The target is the Asp23/Gls24 family envelope stress response protein from Corynebacterium.

Target sequence: MARTPITLEVGEAVRDSALGVPGVAGLHRGRVGEVALLLPNARIDGLRQAYRDGERGIEVHIVFDTASGRDIQSVAADVRSAVLGASDLPFVDVVVADAQ

Starting binder sequence: DGFRFKVRFDKKRRYFVIRDWSAGQPDTDGDYVGLKFELSVFKKLLKEGPELLGPLKEQMEIEYKKAQ

Backbone model:
């Protein structure tokens, strides 16, 4: 059976919606750049396809902005909600990889 | 209160795994917000802004101490 990868349009919507959440300072590419959504002619750092129970979803790796004054649980929940609302993905995991 | 979550610390991988049912879908593996939280971030926030950990702080401390 063929798998349909996450498209550039979807990946950009995920990136943009996550970056729009107050308390997110940026996406985190991993310690050596290993966290990326890899596409035929592009990559989006900070995103990674994930698979659970036969479903294709996405991990969003964020840098938390301590200057926002928001608690980190609320920021992470808003990221998940924004990304689900901007995409048609079956699940979203949020990884708080760093804080500034 | 209004917060329902479970916290585990993965000692081998050095991160917390948090399942958060605060969105009103309790008690199923498929109805939670999945969140991973690097140990280094936890330590940094404890030092620099512990209030930013919010309701997670106490339970994260408990789970971290259990793993020691």
């Amino acid at each position: 059976m063929a798998r349909t990868p996450i498209t550039l349009e979807v990946g950009e919507a995920v990136r943009d919606s996550a970056l729009g959440v107050p308390g997110v300072a940026g996406l985190h590419r991993g310690r050596v750049g290993e966290v990326a959504l890899l596409l035929p002619n592009a990559r989006i750092d900070g995103l990674r396809q994930a698979y659970r129970d036969g479903e294709r979803g996405i991990e969003v790796h964020i840098v938390f902005d301590t200057a926002s004054g928001r608690d980190i649980q609320s920021v992470a929940a808003d990221v998940r909600s924004a990304v689900l609302g901007a995409s048609d993905l079956p699940f979203v995991d949020v990884v708080v990889a760093d804080a500034q | 209160d209004g917060f329902r979550f479970k916290v585990r610390f993965d000692k081998k991988r050095r991160y917390f795994v948090i399942r958060d049912w605060s969105a009103g879908q309790p008690d199923t593996d498929g109805d939670y917000v999945g969140l991973k939280f690097e140990l280094s971030v936890f330590k940094k926030l404890l030092k620099e802004g512990p209030e930013l950990l919010g309701p997670l702080k106490e339970q994260m401390e408990i789970e971290y101490k259990k793993a020691q």

All structures and binding effects described here, however plausible, are computed predictions rather than measurements.

## Step 1: F5V/L35I

Relative to the starting binder, F5V/L35I is predicted to be helpful. In the binder's third strand, I35 keeps leucine's contact with target A76 and trades target V94 for A77. In the first strand, V5 loses a marginal contact with target Q73. Neither mutation can be credited alone, and both enter the reference, the best design so far.

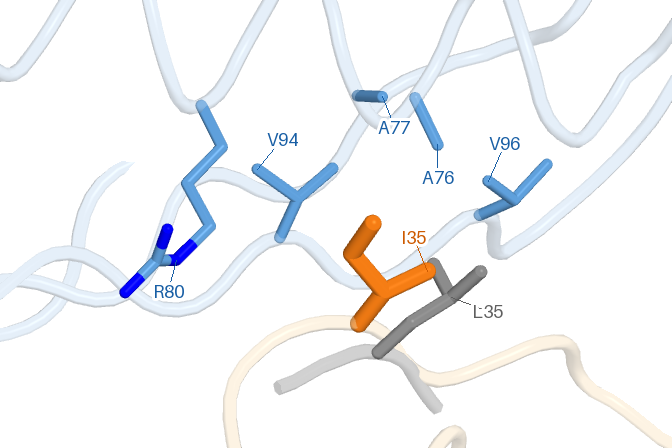
L35I is shown near target A76, A77 and V94, with the old side chain gray, the new one orange and target residues blue. These views use one predicted model apiece and draw its polar contacts as dashes; the discussion ignores those that don't recur across predictions.

## Step 2: F37I/G49A

F37I/G49A is also predicted to be helpful, and both mutations are carried forward. The smaller I37, in the third strand, still rests against target I72 and V96 but leaves Q73 and A76. This may make room for binder D20, which gains a hydrogen bond to target Q73. Binder loop position 49 makes no lasting contact before or after, though an indirect contribution is possible.

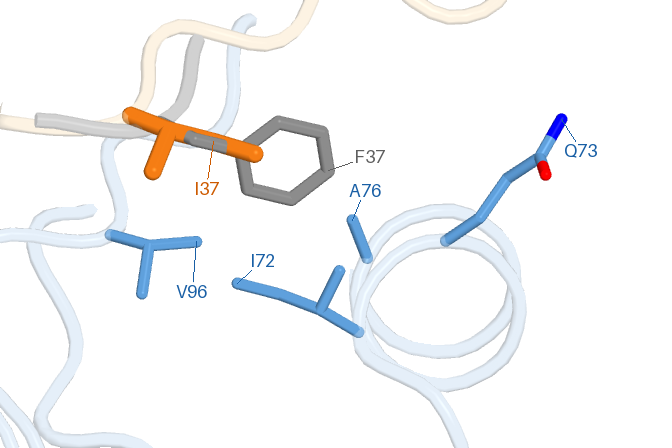
F37I is shown with target I72, Q73, A76 and V96.

## Step 3: I37Q/L52E

The prediction for I37Q/L52E is harmful, so the reference stands. Binder Q37 hydrogen-bonds to target Q73 but leaves V96, while binder D20 loses its bond to Q73. Binder loop residue E52 keeps the backbone bond to target I72 but loses G69. Both mutations put polar groups against largely nonpolar surface, a plausible cost at either site.

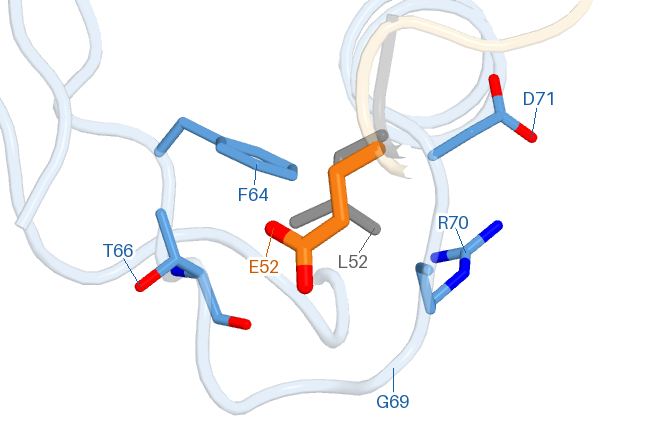
L52E is shown with target F64, T66 and G69.

## Step 4: I35L/L53V

I35L/L53V is predicted to be harmless, with no clear gain, and is not retained. Binder L35 regains target V94, while V53 only grazes the target. Binder D20 and Y32 lose hydrogen bonds to target Q73 and R52, respectively, which may offset the added packing.

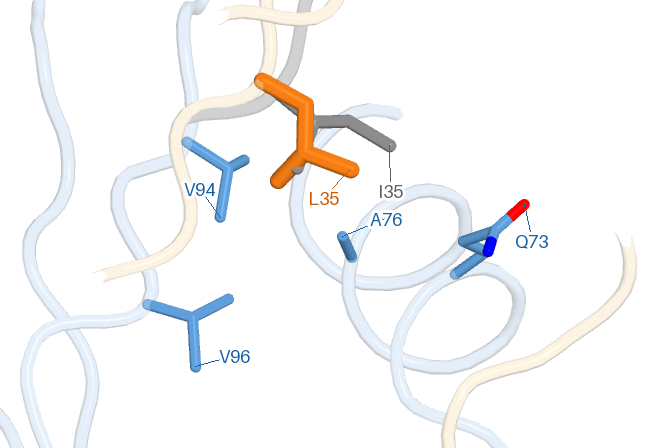
I35L is shown with target A76 and V94.

## Step 5: I37M/K44Y/L52E

Together, I37M/K44Y/L52E are predicted to be neutral, leaving the reference unchanged. Binder M37 preserves the contacts with target I72 and V96, and Y44, in the binder's first helix, still meets target A99. Binder E52 is tolerated despite losing target T66 and G69. This suggests that polar Q37 was the greater liability in step 3, although the accompanying mutations could be compensating here.

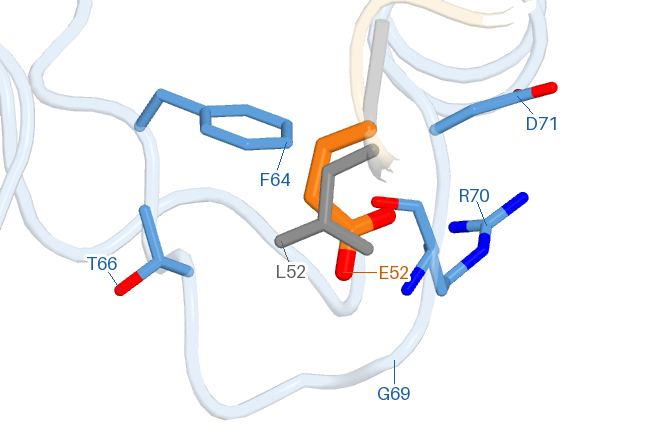
L52E is shown beside target F64, T66 and G69.

## Step 6: D20I/V33L/I35L

D20I/V33L/I35L is predicted to be helpful and becomes the reference. In the binder's second strand, I20 lies against target Q73 without aspartate's hydrogen bond. The longer binder L33 adds target A76 to A77 and R80, and L35 again reaches target V94. Broader hydrophobic coverage probably explains the gain. Since I35L brought no net benefit in step 4, the other mutations or the combination may matter more.

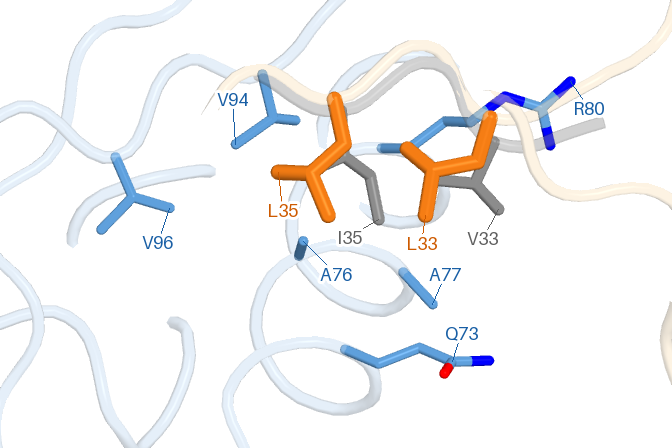
V33L and I35L are shown with target A76, A77, R80 and V94.

## Step 7: L33A/G34F

A harmful effect is predicted for L33A/G34F, which is dropped. Binder A33 retains target R80 but no longer reaches A76 or A77. Its strand neighbor F34 keeps the backbone bond to target V94 and adds contact with D93, while the salt bridge between binder D31 and target R80 disappears. Lost helix packing, disturbance of the adjoining binder loop, or both could be responsible.

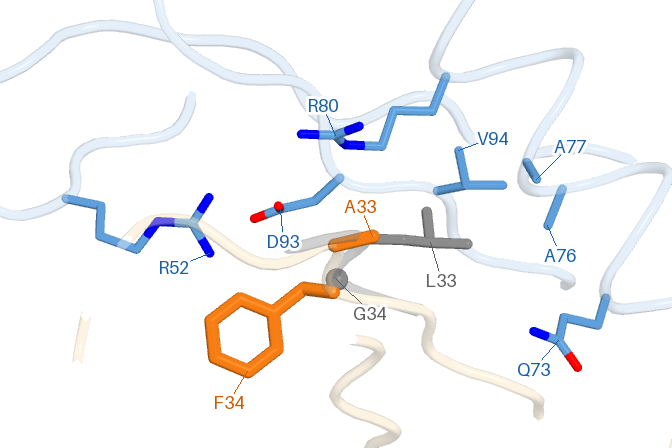
L33A and G34F are shown with target A76, A77, R80 and D93.

## Step 8: D31W/I37F/L56Q

D31W/I37F/L56Q is predicted to be harmful and is set aside. Binder W31 exchanges the salt bridge to target R80 for packing and hydrogen bonds with R52 and D93. Binder F37 loses target I72, and Q56, in the second helix, replaces packing against target Q73 with a hydrogen bond. A penalty for F37 would agree with step 2, but it is not isolated.

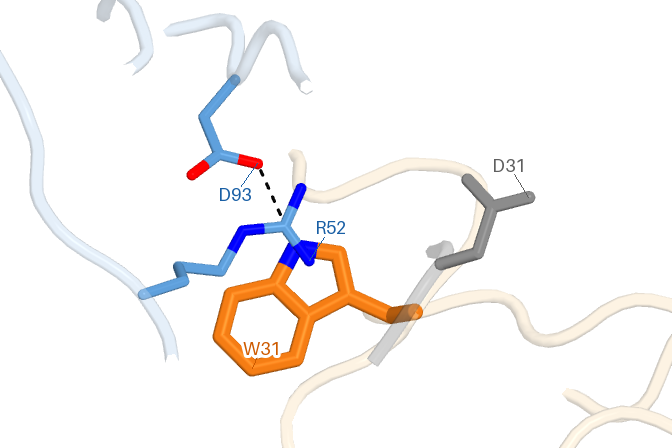
D31W is shown with target R52 and D93, with the old binder overlaid on the new pose.

## Step 9: G30K/V41A/Q59K

The G30K/V41A/Q59K combination is predicted to be harmless, and the reference stays. In the binder's first helix, A41 keeps target D98 but loses V96 and A99. Binder K30 gives up a backbone bond to target R52, and K59 has no stable partner on the target. New bonds from binder K44, a salt bridge to target D98 and a hydrogen bond to the A99 backbone, may compensate.

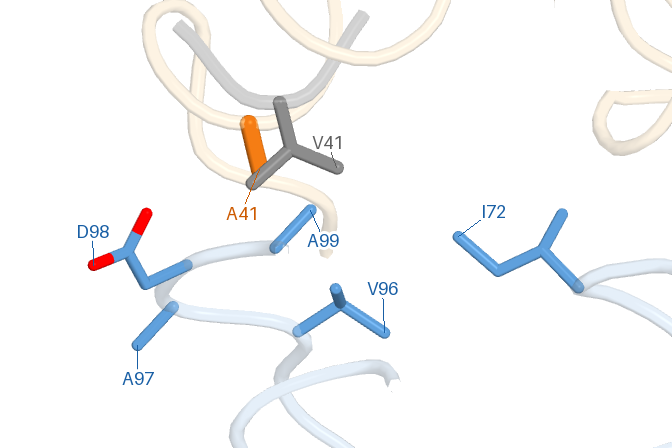
V41A is shown with target V96, D98 and A99.

## Step 10: G34I/I37F

G34I/I37F is predicted to be strongly harmful and is rejected. Binder I34 adds contacts with target R52 and D93, while binder G30 and Y32 both lose R52. Binder F37 retains target I72 and V96, but binder V41 loses V96. The beta-branched isoleucine may displace the loop and the aromatic ring may crowd its neighbors, though the contacts do not fully explain so large a penalty.

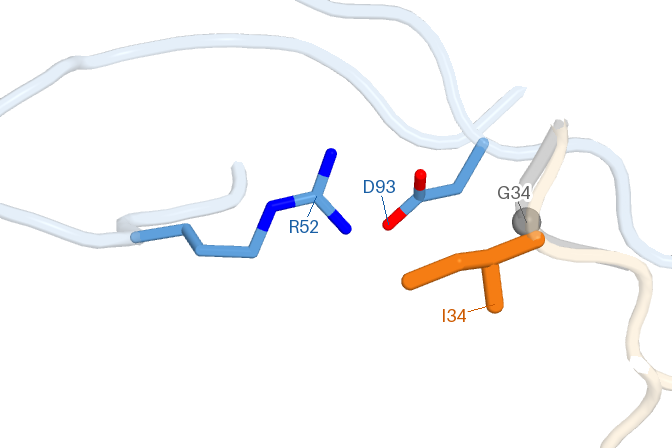
G34I is shown with target R52 and D93.

## Step 11: K36W/V41Y

For K36W/V41Y, the predicted effect is again very harmful, and the reference holds. Binder W36 still lies on target V95 but cannot form lysine's salt bridge to E59. Binder Y41 trades target V96 and A99 for A97, and binder E38 loses its backbone bond to target V96. The added bulk may pry apart this end of the paired strands.

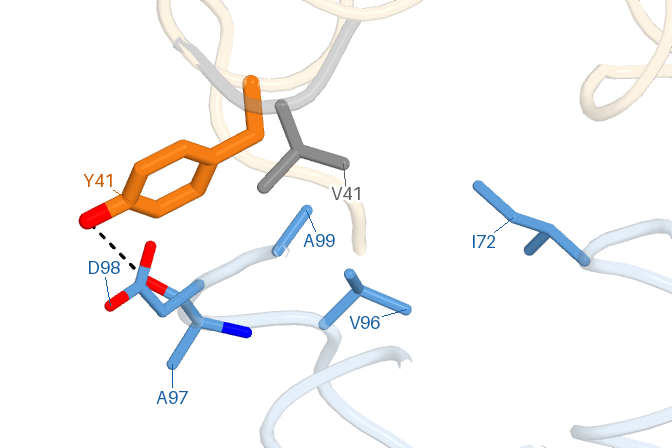
V41Y is shown with target V96, A97, D98 and A99.

## Step 12: K36F/K44V

K36F/K44V is predicted to be harmless but is not adopted. Binder F36 loses the salt bridge to target E59, keeps the backbone bonds to V94 and V96, and lies across D93 and V95. Binder V44 loses target A99. The salt bridge thus appears replaceable, making V41Y the likelier cause in step 11, although tryptophan could carry its own cost.

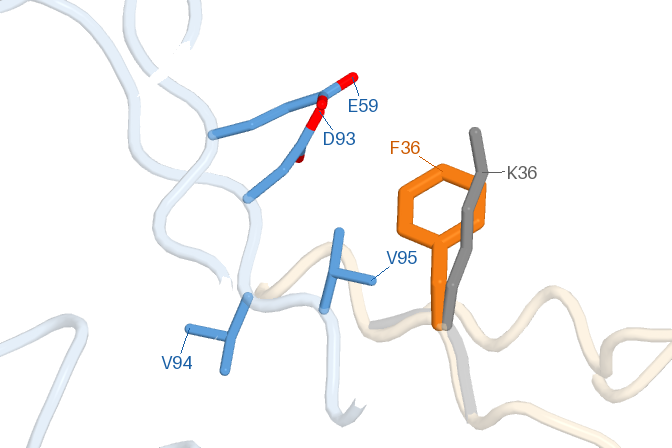
K36F is shown with target E59, D93 and V95.

## Step 13: Y32N/L35I/K36Y

Combined, Y32N/L35I/K36Y are predicted to be harmful and are discarded. Binder N32 loses tyrosine's contact with target R52, and binder G30 and D31 lose their bonds to target R52 and R80. Binder I35 swaps target V94 for A77, while Y36 makes the same contacts as the tolerated F36. Given the small net effect of step 4, release of the loop seems a likelier cause than L35I.

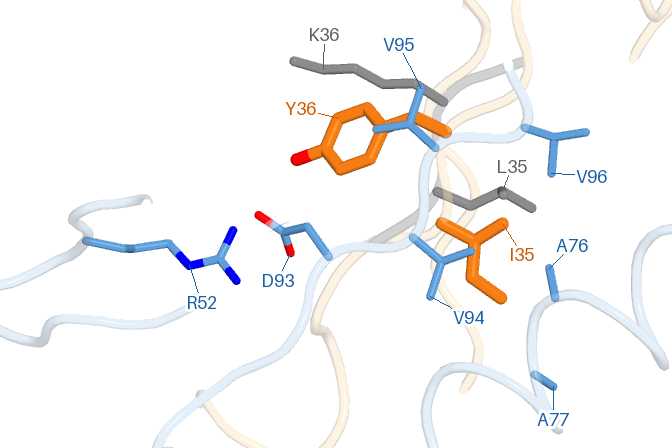
K36Y and L35I are shown with target A76, A77, D93, V94 and V95.

## Step 14: Y32T/G34Y

A neutral effect is predicted for Y32T/G34Y, so the reference remains. Binder T32 leaves target R52, but Y34 settles against R52 and D93 while keeping the backbone bond to V94. One tyrosine may substitute for the other. Binder position 34 therefore need not be glycine, and the salt bridge from binder D31 to target R80, also lost here, is not always needed.

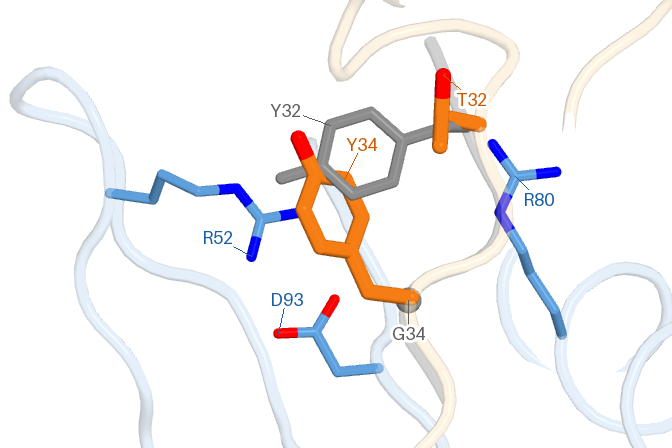
G34Y and Y32T are shown with target R52, R80 and D93.

## Step 15: K36I/L52I

K36I/L52I is predicted to be harmless and is not carried forward. Binder I36 loses target E59 but preserves the strand pairing and the V95 contact. Binder I52 loses target G69 while retaining F64, T66 and the backbone bond to I72. These remaining interactions appear sufficient.

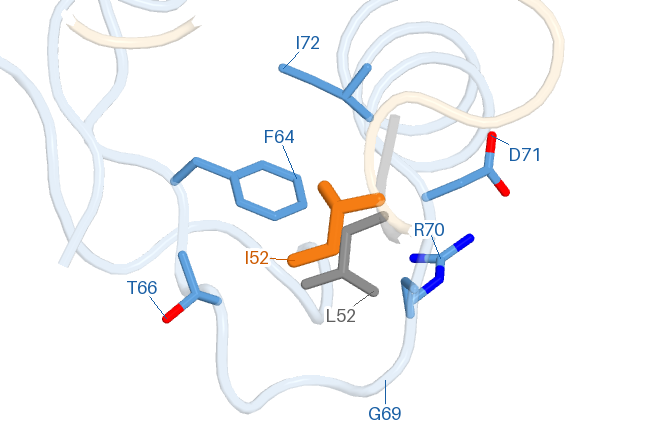
L52I is shown with target F64, T66, G69 and I72.

## Step 16: K36Y/E51R

The K36Y/E51R pair is predicted to be neutral and leaves the reference in place. Binder Y36 covers target D93 and V95 without the E59 salt bridge. Binder loop position 51 only brushes target D71 with either charge. This tolerance suggests that K36Y alone does not account for step 13.

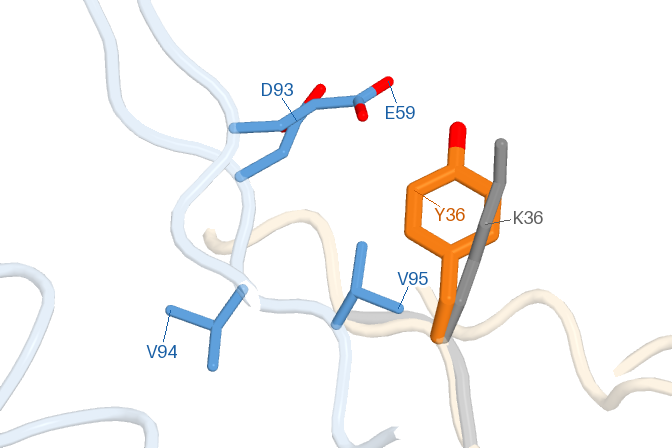
K36Y is shown with target E59, D93 and V95.

## Step 17: D27E/E38K/A49G

D27E/E38K/A49G is predicted to be harmless and is not kept. Binder K38 retains the backbone bond to target V96 and the contact with A97, neither of which requires a particular charge. Binder loop positions 27 and 49 remain without stable target contacts. The tolerated return to G49 points to F37I as the main contributor in step 2.

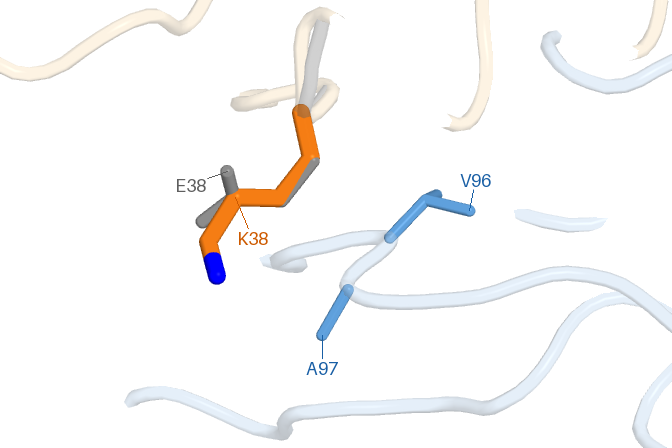
E38K is shown with target V96 and A97.

## Overall design and target preferences

The best design is the reference from step 6, predicted to be far better than the start, with a confidently modelled interface. It carries F5V/D20I/V33L/F37I/G49A, with position 35 back at leucine.

Final binder sequence: DGFRVKVRFDKKRRYFVIRIWSAGQPDTDGDYLGLKIELSVFKKLLKEAPELLGPLKEQMEIEYKKAQ

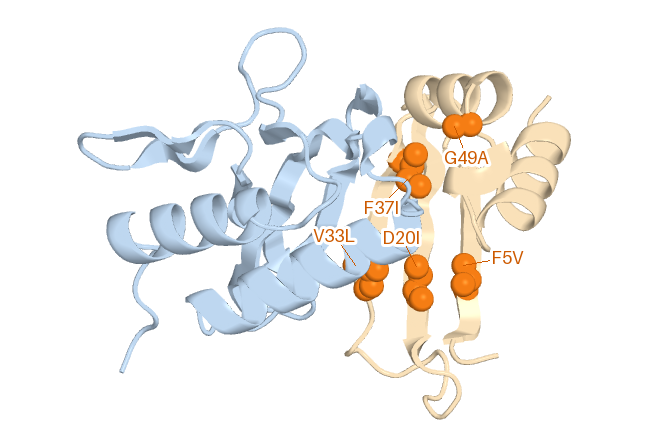
The final complex is shown with the target pale blue, the binder pale orange and side chains that differ from the start as orange spheres.

The predictions favor a binder strand whose backbone at positions 34, 36 and 38 pairs with target V94 and V96. Side chains there can vary: position 36 accepts lysine, isoleucine, phenylalanine or tyrosine, and 38 either charge. The intervening positions favor aliphatic groups, with leucine at 33 against target A76, A77 and R80, leucine or isoleucine at 35 against A76, and isoleucine or methionine at 37 against I72 and V96.

Around this core, the favored binder places I20 against target Q73, a small residue at 41 near target D98, and a tyrosine at 32 or 34 against target R52. Binder position 52 bonds through its backbone to target I72 and meets F64 with several different side chains. Based on combined mutations only, the predictions argue against phenylalanine or glutamine at binder position 37, alanine at 33, isoleucine at 34, a bulky ring at 41, and leaving target R52 without a packing partner.